# Reading a nanobody interface on a PqqD family chaperone

A tryptophan, set in a strand beside a group of helices, is the landmark of this site. The target is a lasso peptide biosynthesis PqqD family chaperone from Pseudonocardiaceae, possibly just one domain of it, and the binder is a nanobody. All structures and binding outcomes here are computed, and none is measured.

Target sequence: MSLELRNHVTTADADDGVALLDEISGQYWQLNGSGAQVLRLMLDGATQQDAVDLLTSRYRVTRERADEDVTLLIASLQEAGLAQ

Starting nanobody: QVQLQESGGGLVQAGGSLRLSCAASGTTVRTYVTGWYRQAPGKEREFVATILAAGLTNYADSVKGRFTISRDNAKNTVYLQMNSLKPEDTAVYYCAVKRGITDPTQYWGQGTQVTVSS

A model of the two together, with the target as the first chain:
């Protein structure tokens, strides 16, 4: 599964993460830590499996938990209207 | 069933800080959307901050740069760090949770009073 932001969503680097601006609504969202790392990786074209590999190699998490967390990130972005 | 208990409110002078806690049971803060809201006397309840399941955060314009929402999944608790408090921040602060942004069912805590004196 790959990740694609909607056309009206832009990203920018923030303090220790990524800011996402919805240019239609004017809302911005902030994502920090490992979530920001996963987001950047997947926006560069990585798959969910690649993101899980990143998380398990860098953090003390199981593959199952990492897979759940990546799924939650994608679902949250979609629910917030930021991704397709 | 879902239960939420706010704590950490009190009286503080302008410019001061408080940290609110929202301890949850019957749900997990890791997978739910959690928000902080506030209601001043004679006003409608207003949005303050939210944290999504994946850790995405959003803030009301009036609190950006001063307030930080965070969570501790091991303690099943969401926090609101409030810095540079102003008298206009005086209100009862509520936490609320729901399964997703679009879920119509939202569970509320009982609220905690924050009073900021000049």
């Amino acid at each position: 599964m790959s990740l694609e932001l909607r056309n009206h969503v832009t990203t920018a680097d923030a303090d220790d993460g990524v800011a996402l601006l919805d240019e239609i609504s004017g809302q911005y969202w902030q994502l920090n830590g490992s979530g920001a790392q996963v987001l950047r990786l997947m926006l560069d074209g990585a798959t969910q499996q690649d993101a899980v590999d990143l998380l398990t190699s860098r953090y003390r998490v199981t593959r199952e938990r990492a897979d759940e967390d990546v799924t939650l990130l994608i679902a949250s972005l979609q629910e917030a209207g930021l991704a397709q | 069933q879902v239960q939420l208990q706010e704590s950490g409110g009190g009286l503080v002078q302008a410019g001061g800080s408080l940290r609110l806690s929202c301890a949850a049971s019957g749900t997990t803060v890791r997978t739910y959307v959690t928000g902080w809201y506030r209601q001043a006397p004679g006003k409608e309840r207003e949005f303050v901050a939210t944290i999504l399941a994946a850790g995405l955060t959003n803030y009301a314009d009036s609190v950006k740069g001063r307030f930080t929402i965070s969570r501790d999944n091991a303690k099943n608790t969401v926090y609101l760090q409030m810095n540079s408090l102003k008298p206009e921040d005086t209100a009862v602060y509520y936490c609320a949770v729901k399964r997703g942004i679009t879920d119509p069912t939202q569970y509320w805590g009982q609220g905690t009073q924050v009073t900021v004196s000049s």

Numbering runs sequentially along each chain and follows no antibody scheme. At the start, the binder's CDR2 loop lies against target W29 and nearby leucines, with binder T57 and N58 hydrogen-bonding to the strand's backbone. Binder R30, in CDR1, forms salt bridges with target E68 and D69, while binder I101, in CDR3, meets target E79 and A80. Each mutant is built from, and compared with, the best design so far, called the incumbent.

## 1. L52P and G55R

Are L52P and G55R together likely to hurt the interaction?

Result: Yes, predicted binding is far weaker. In CDR2, L52 rests on target W29 and S76, while G55 only grazes target Q30 and L31. The mutant has no reliable pose. Proline restricts the backbone and arginine replaces a flexible glycine, so either substitution could distort the loop.

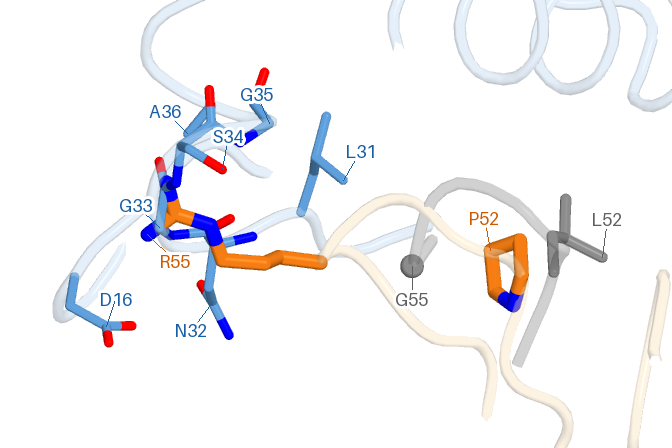
L52P and G55R, laid onto the earlier pose near target L31, N32 and S34, with old side chains gray, new ones orange and target residues blue. Here and below, any dashes link polar atoms that lie close in one sampled model; only those that persist from model to model count as bonds in the text.

## 2. A54S

How does the A54S mutant bind compared with the incumbent?

Result: It is predicted to bind much more weakly. The methyl group of A54, in CDR2, touches target L73, but with serine the model finds no dependable placement. A hydroxyl is probably a poor match for this nonpolar spot.

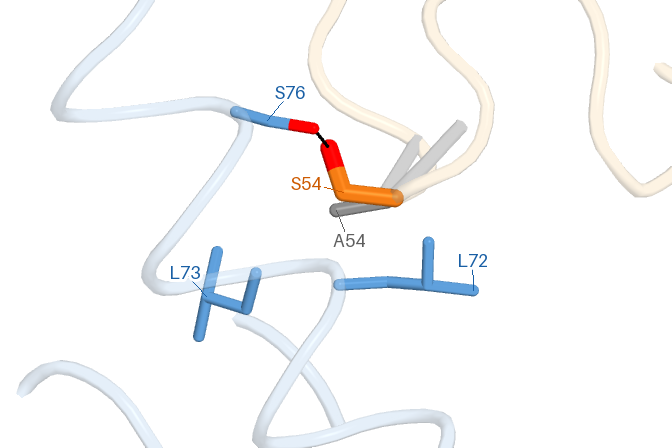
A54S beside target L72, L73 and S76.

## 3. L56A

Would the nanobody bind better or worse after L56A?

Result: Far worse, by prediction. Binder L56, also in CDR2, nestles among target W29, L31, S76 and L77. Alanine is presumably too short to fill that space, and the pose becomes uncertain.

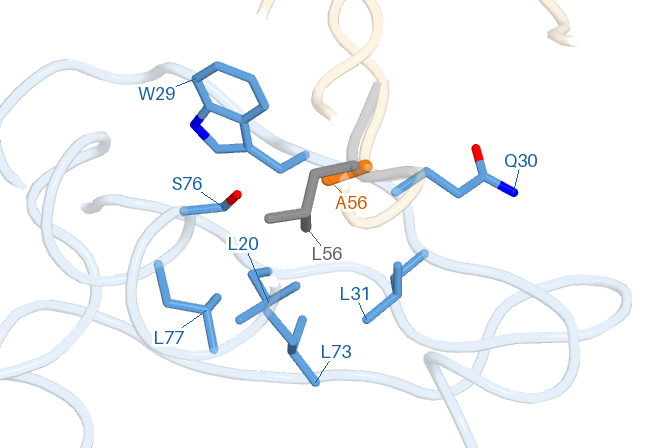
L56A, laid onto the earlier pose among target W29, L31, S76 and L77.

## 4. G100S and T102K

Is the pair G100S and T102K likely to harm binding?

Result: No, it is expected to help, and this mutant becomes the incumbent. Both CDR3 positions only brush target E79, before and after, so the contacts do not explain the gain. Lysine may complement the glutamate's charge, or serine may steady the loop, but neither is tested alone.

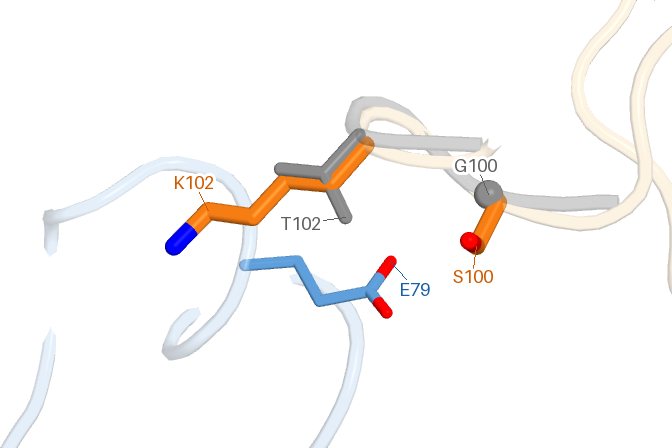
G100S and T102K near target E79.

## 5. A54L

How does A54L compare with the incumbent?

Result: It binds more tightly in the prediction and is carried forward. Where alanine meets only target L73, leucine also reaches G35, V38 and D69, apparently filling a largely nonpolar recess between helices.

The surrounding contacts shift too. Binder T31 and A53 now lean on target L72 and L73 respectively, while binder T50 leaves target W29 and binder L56 leaves target S76.

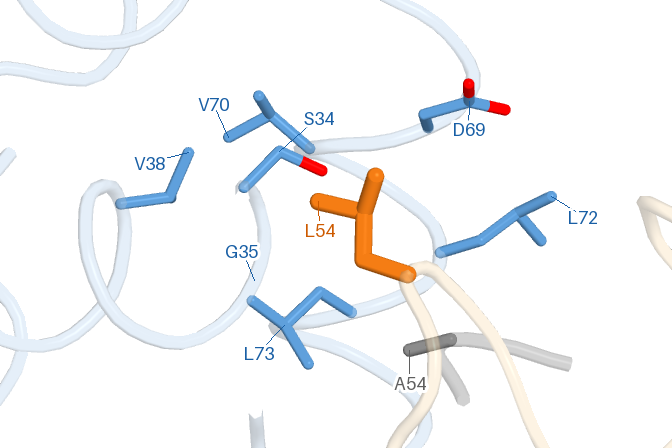
A54L among target G35, V38, D69 and L73.

## 6. L52F

Does the L52F mutant bind better or worse than the incumbent?

Result: Much worse, according to the model. Phenylalanine keeps leucine's contacts with target W29 and S76, but binder L54 loses target V38, and binder I101 loses both its backbone hydrogen bond to target E79 and its contact with A80. The larger ring may push the nanobody out of position.

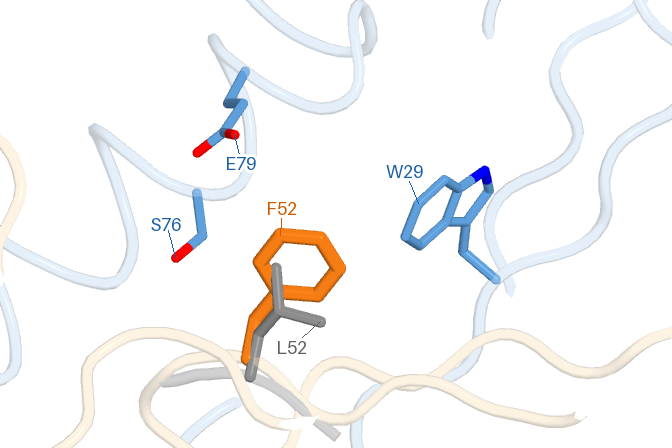
L52F with target W29, S76 and E79.

## 7. L56S

Is L56S likely to weaken the interaction?

Result: Yes, the predicted loss is large. In the incumbent, L56 sits against target W29, L31, L73 and L77, an entirely hydrophobic set of partners. Small, polar serine seems ill suited to them, and no trustworthy pose emerges.

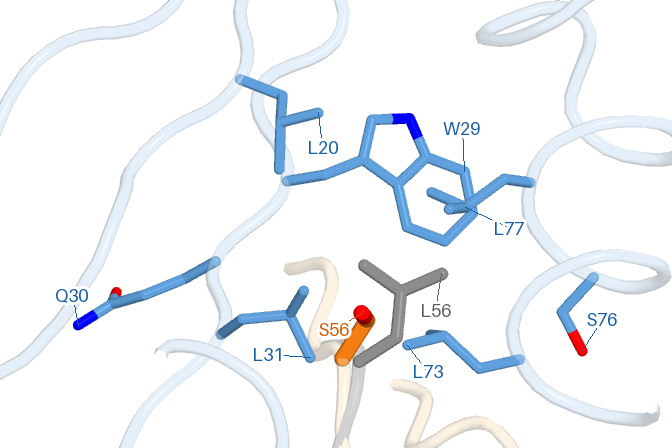
L56S, laid onto the earlier pose among target W29, L31, L73 and L77.

## 8. N58M

How does the N58M mutant bind relative to the incumbent?

Result: Predicted binding is about the same, so the incumbent stays. Asparagine, in CDR2, hydrogen-bonds to the backbone of target Y28 and touches W29. Methionine gives up the bond but lies against both Q27 and W29, so the added packing may offset the loss.

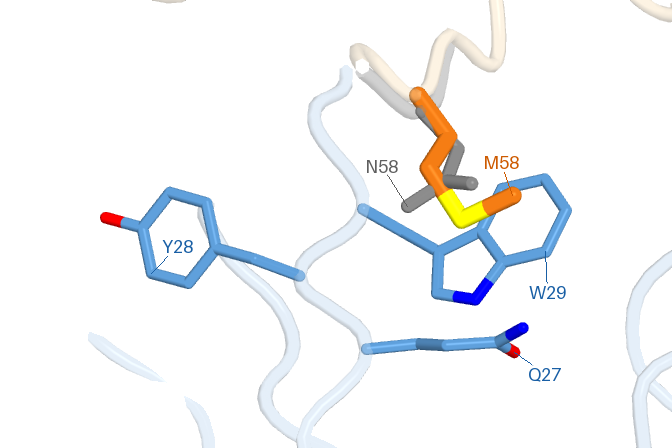
N58M beside target Q27, Y28 and W29.

## 9. L52M and Y59F

With both L52M and Y59F, would the nanobody hold the target more tightly or more loosely?

Result: Far more loosely, as computed. Methionine still touches target W29 and S76, and binder L56 even regains S76. Position 59, in CDR2, merely trades a glancing contact with target Y28 for one with Q30. These contacts do not account for the drop, and neither substitution can be singled out.

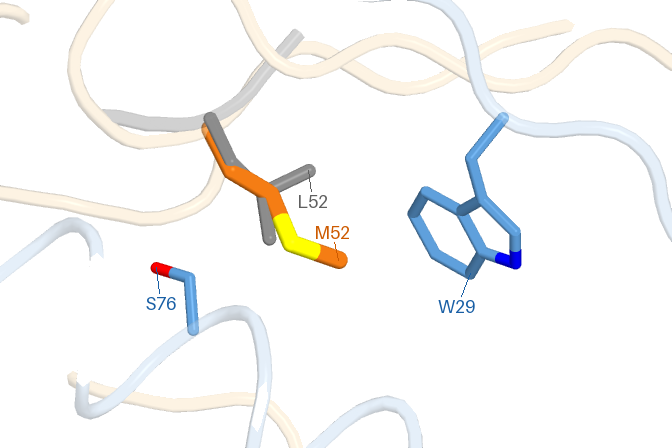
L52M against target W29 and S76.

## 10. L56I and S100G

Are L56I and S100G likely to hurt the interaction?

Result: Yes, they are predicted to hurt it badly, leaving no credible pose. Isoleucine branches closer to the backbone than leucine and may fit poorly among target W29, L31, L73 and L77. However, S100G also restores glycine at a position that skims target E79, so the cause remains open.

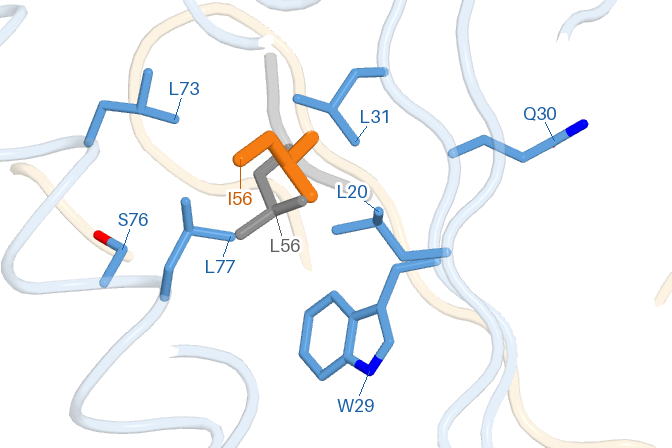
L56I among target W29, L31, L73 and L77.

## 11. L52N

How does the L52N mutant bind next to the incumbent?

Result: Much more weakly, the model suggests, and its placement is unreliable. Asparagine is near leucine in size but offers a polar amide to target W29 and S76. Since hydrophobic phenylalanine also fares poorly, this position probably needs both a nonpolar surface and a particular shape.

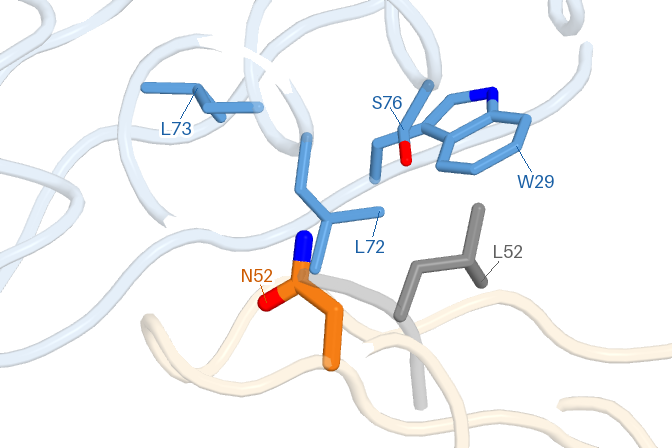
L52N near target W29, L72, L73 and S76.

## 12. I101R

Would the nanobody bind better or worse after I101R?

Result: Far worse in the prediction. Binder I101 lies against target E79 and A80, and its backbone hydrogen-bonds to E79. Arginine might seem a natural partner for the glutamate, yet it yields no settled pose. Compact nonpolar packing may matter more here than opposite charge.

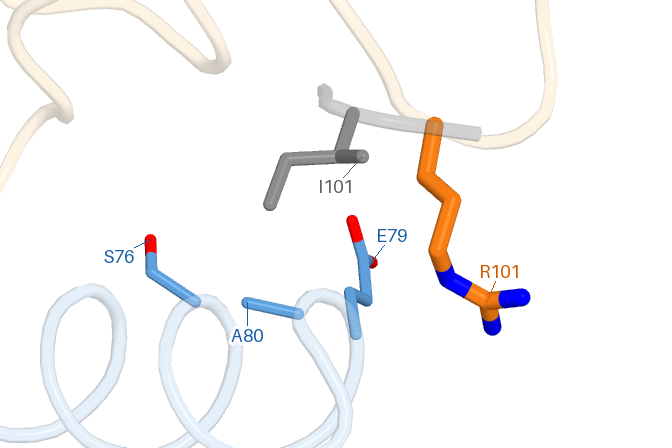
I101R, laid onto the earlier pose near target S76, E79 and A80.

## 13. I101H

Is I101H likely to damage the interaction?

Result: Yes, a steep decline is predicted. Histidine holds no consistent contact with the target, and binder K102, which rests on target E79 in the incumbent, loses that contact too. A flat, polar ring seems unable to hold this part of CDR3 in place.

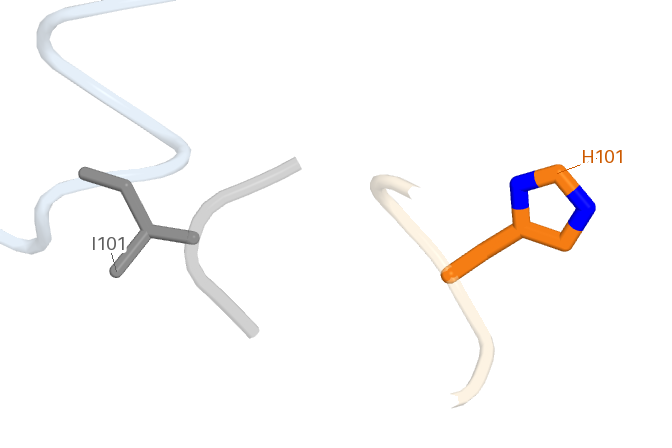
I101H, with the old binder laid onto the new pose and no target residue close enough to draw.

## 14. I101D

How does I101D bind in comparison with the incumbent?

Result: It is expected to bind far more weakly. Aspartate still touches target E79, but this brings two negative charges together, and the backbone hydrogen bond and A80 contact disappear. Binder K102 also loses target E79, and binder L54 loses target V38. Repulsion probably compounds the loss of nonpolar packing.

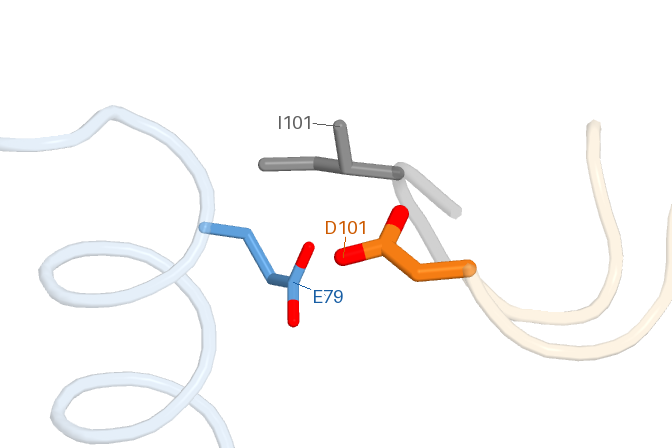
I101D beside target E79, with the old binder laid onto the new pose.

## 15. L56Y

After L56Y, would the nanobody bind better or worse?

Result: Much worse, as modelled, with no convincing pose. Tyrosine's ring and hydroxyl may be too much for the space that leucine occupies among target W29, L31, L73 and L77. With alanine and serine also faring badly, the pocket appears to demand a close fit.

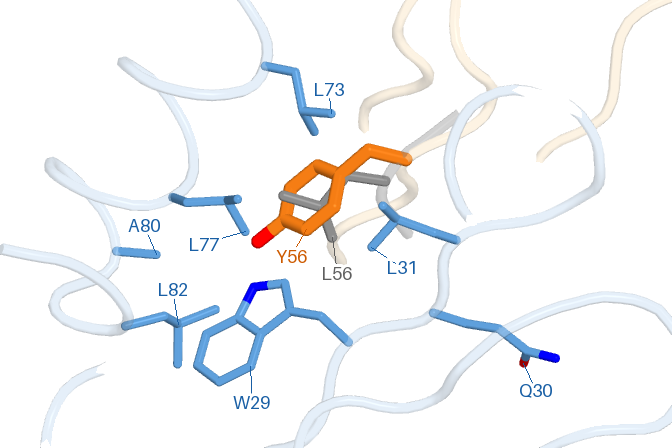
L56Y among target W29, L31, L73, L77 and A80.

## 16. I101L

Is I101L likely to hurt the interaction?

Result: No, it is predicted to help, and the mutant becomes the incumbent. Leucine keeps the backbone hydrogen bond to target E79 and the packing against E79 and A80. The contacts alone do not explain the gain, though moving the branch farther from the backbone may improve the fit.

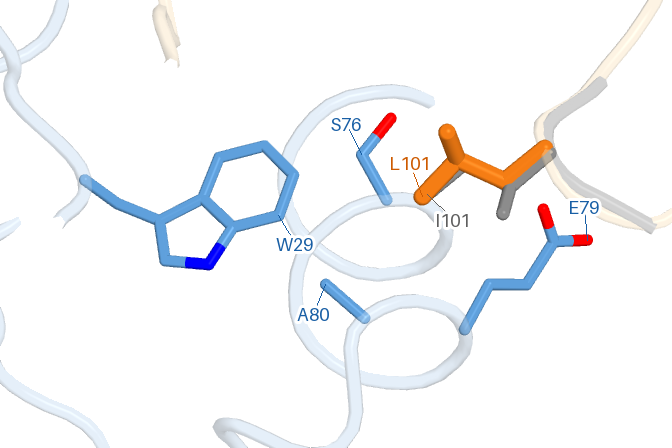
I101L with target W29, S76, E79 and A80.

## The final design

The best design overall carries A54L, G100S, I101L and T102K. It is predicted to bind far better than the starting nanobody, and its interface is modelled with confidence.

Final nanobody: QVQLQESGGGLVQAGGSLRLSCAASGTTVRTYVTGWYRQAPGKEREFVATILALGLTNYADSVKGRFTISRDNAKNTVYLQMNSLKPEDTAVYYCAVKRSLKDPTQYWGQGTQVTVSS

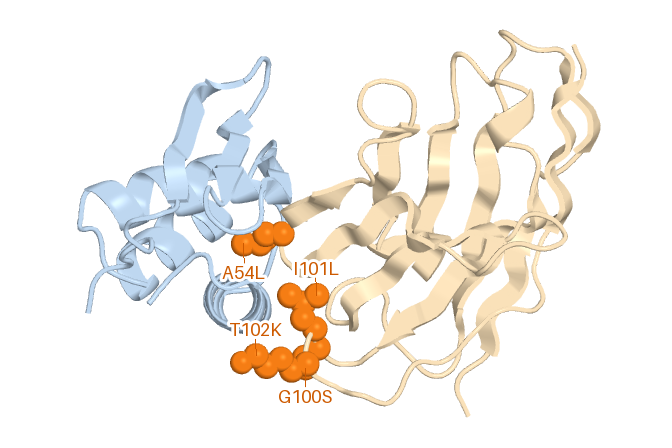
The final complex, with the target pale blue, the binder pale orange and side chains that differ from the start as orange spheres.

## What this target wants

The predictions favor leucine at four binder positions. In CDR2, L52 covers target W29 and S76, L54 reaches G35, V38, D69 and L73, and L56 fits against W29, L31 and L77. In CDR3, L101 lies on target E79 and A80 while its backbone bonds to E79. Serine at 100 and lysine at 102 are favored as a pair.

Around this core, binder R30 keeps its salt bridges to target E68 and D69, despite the like charge of nearby R65, and binder T57 bonds to the backbone of target Q30. Neither position is varied, so their importance is untested. Binder position 58 accepts asparagine or methionine about equally.

The predictions disfavor polar or charged side chains at all four leucine positions, aromatic rings at 52 and 56, and shrinking 56. Hydrophobic character alone does not appear to be enough, because the side chain's shape must also match the site.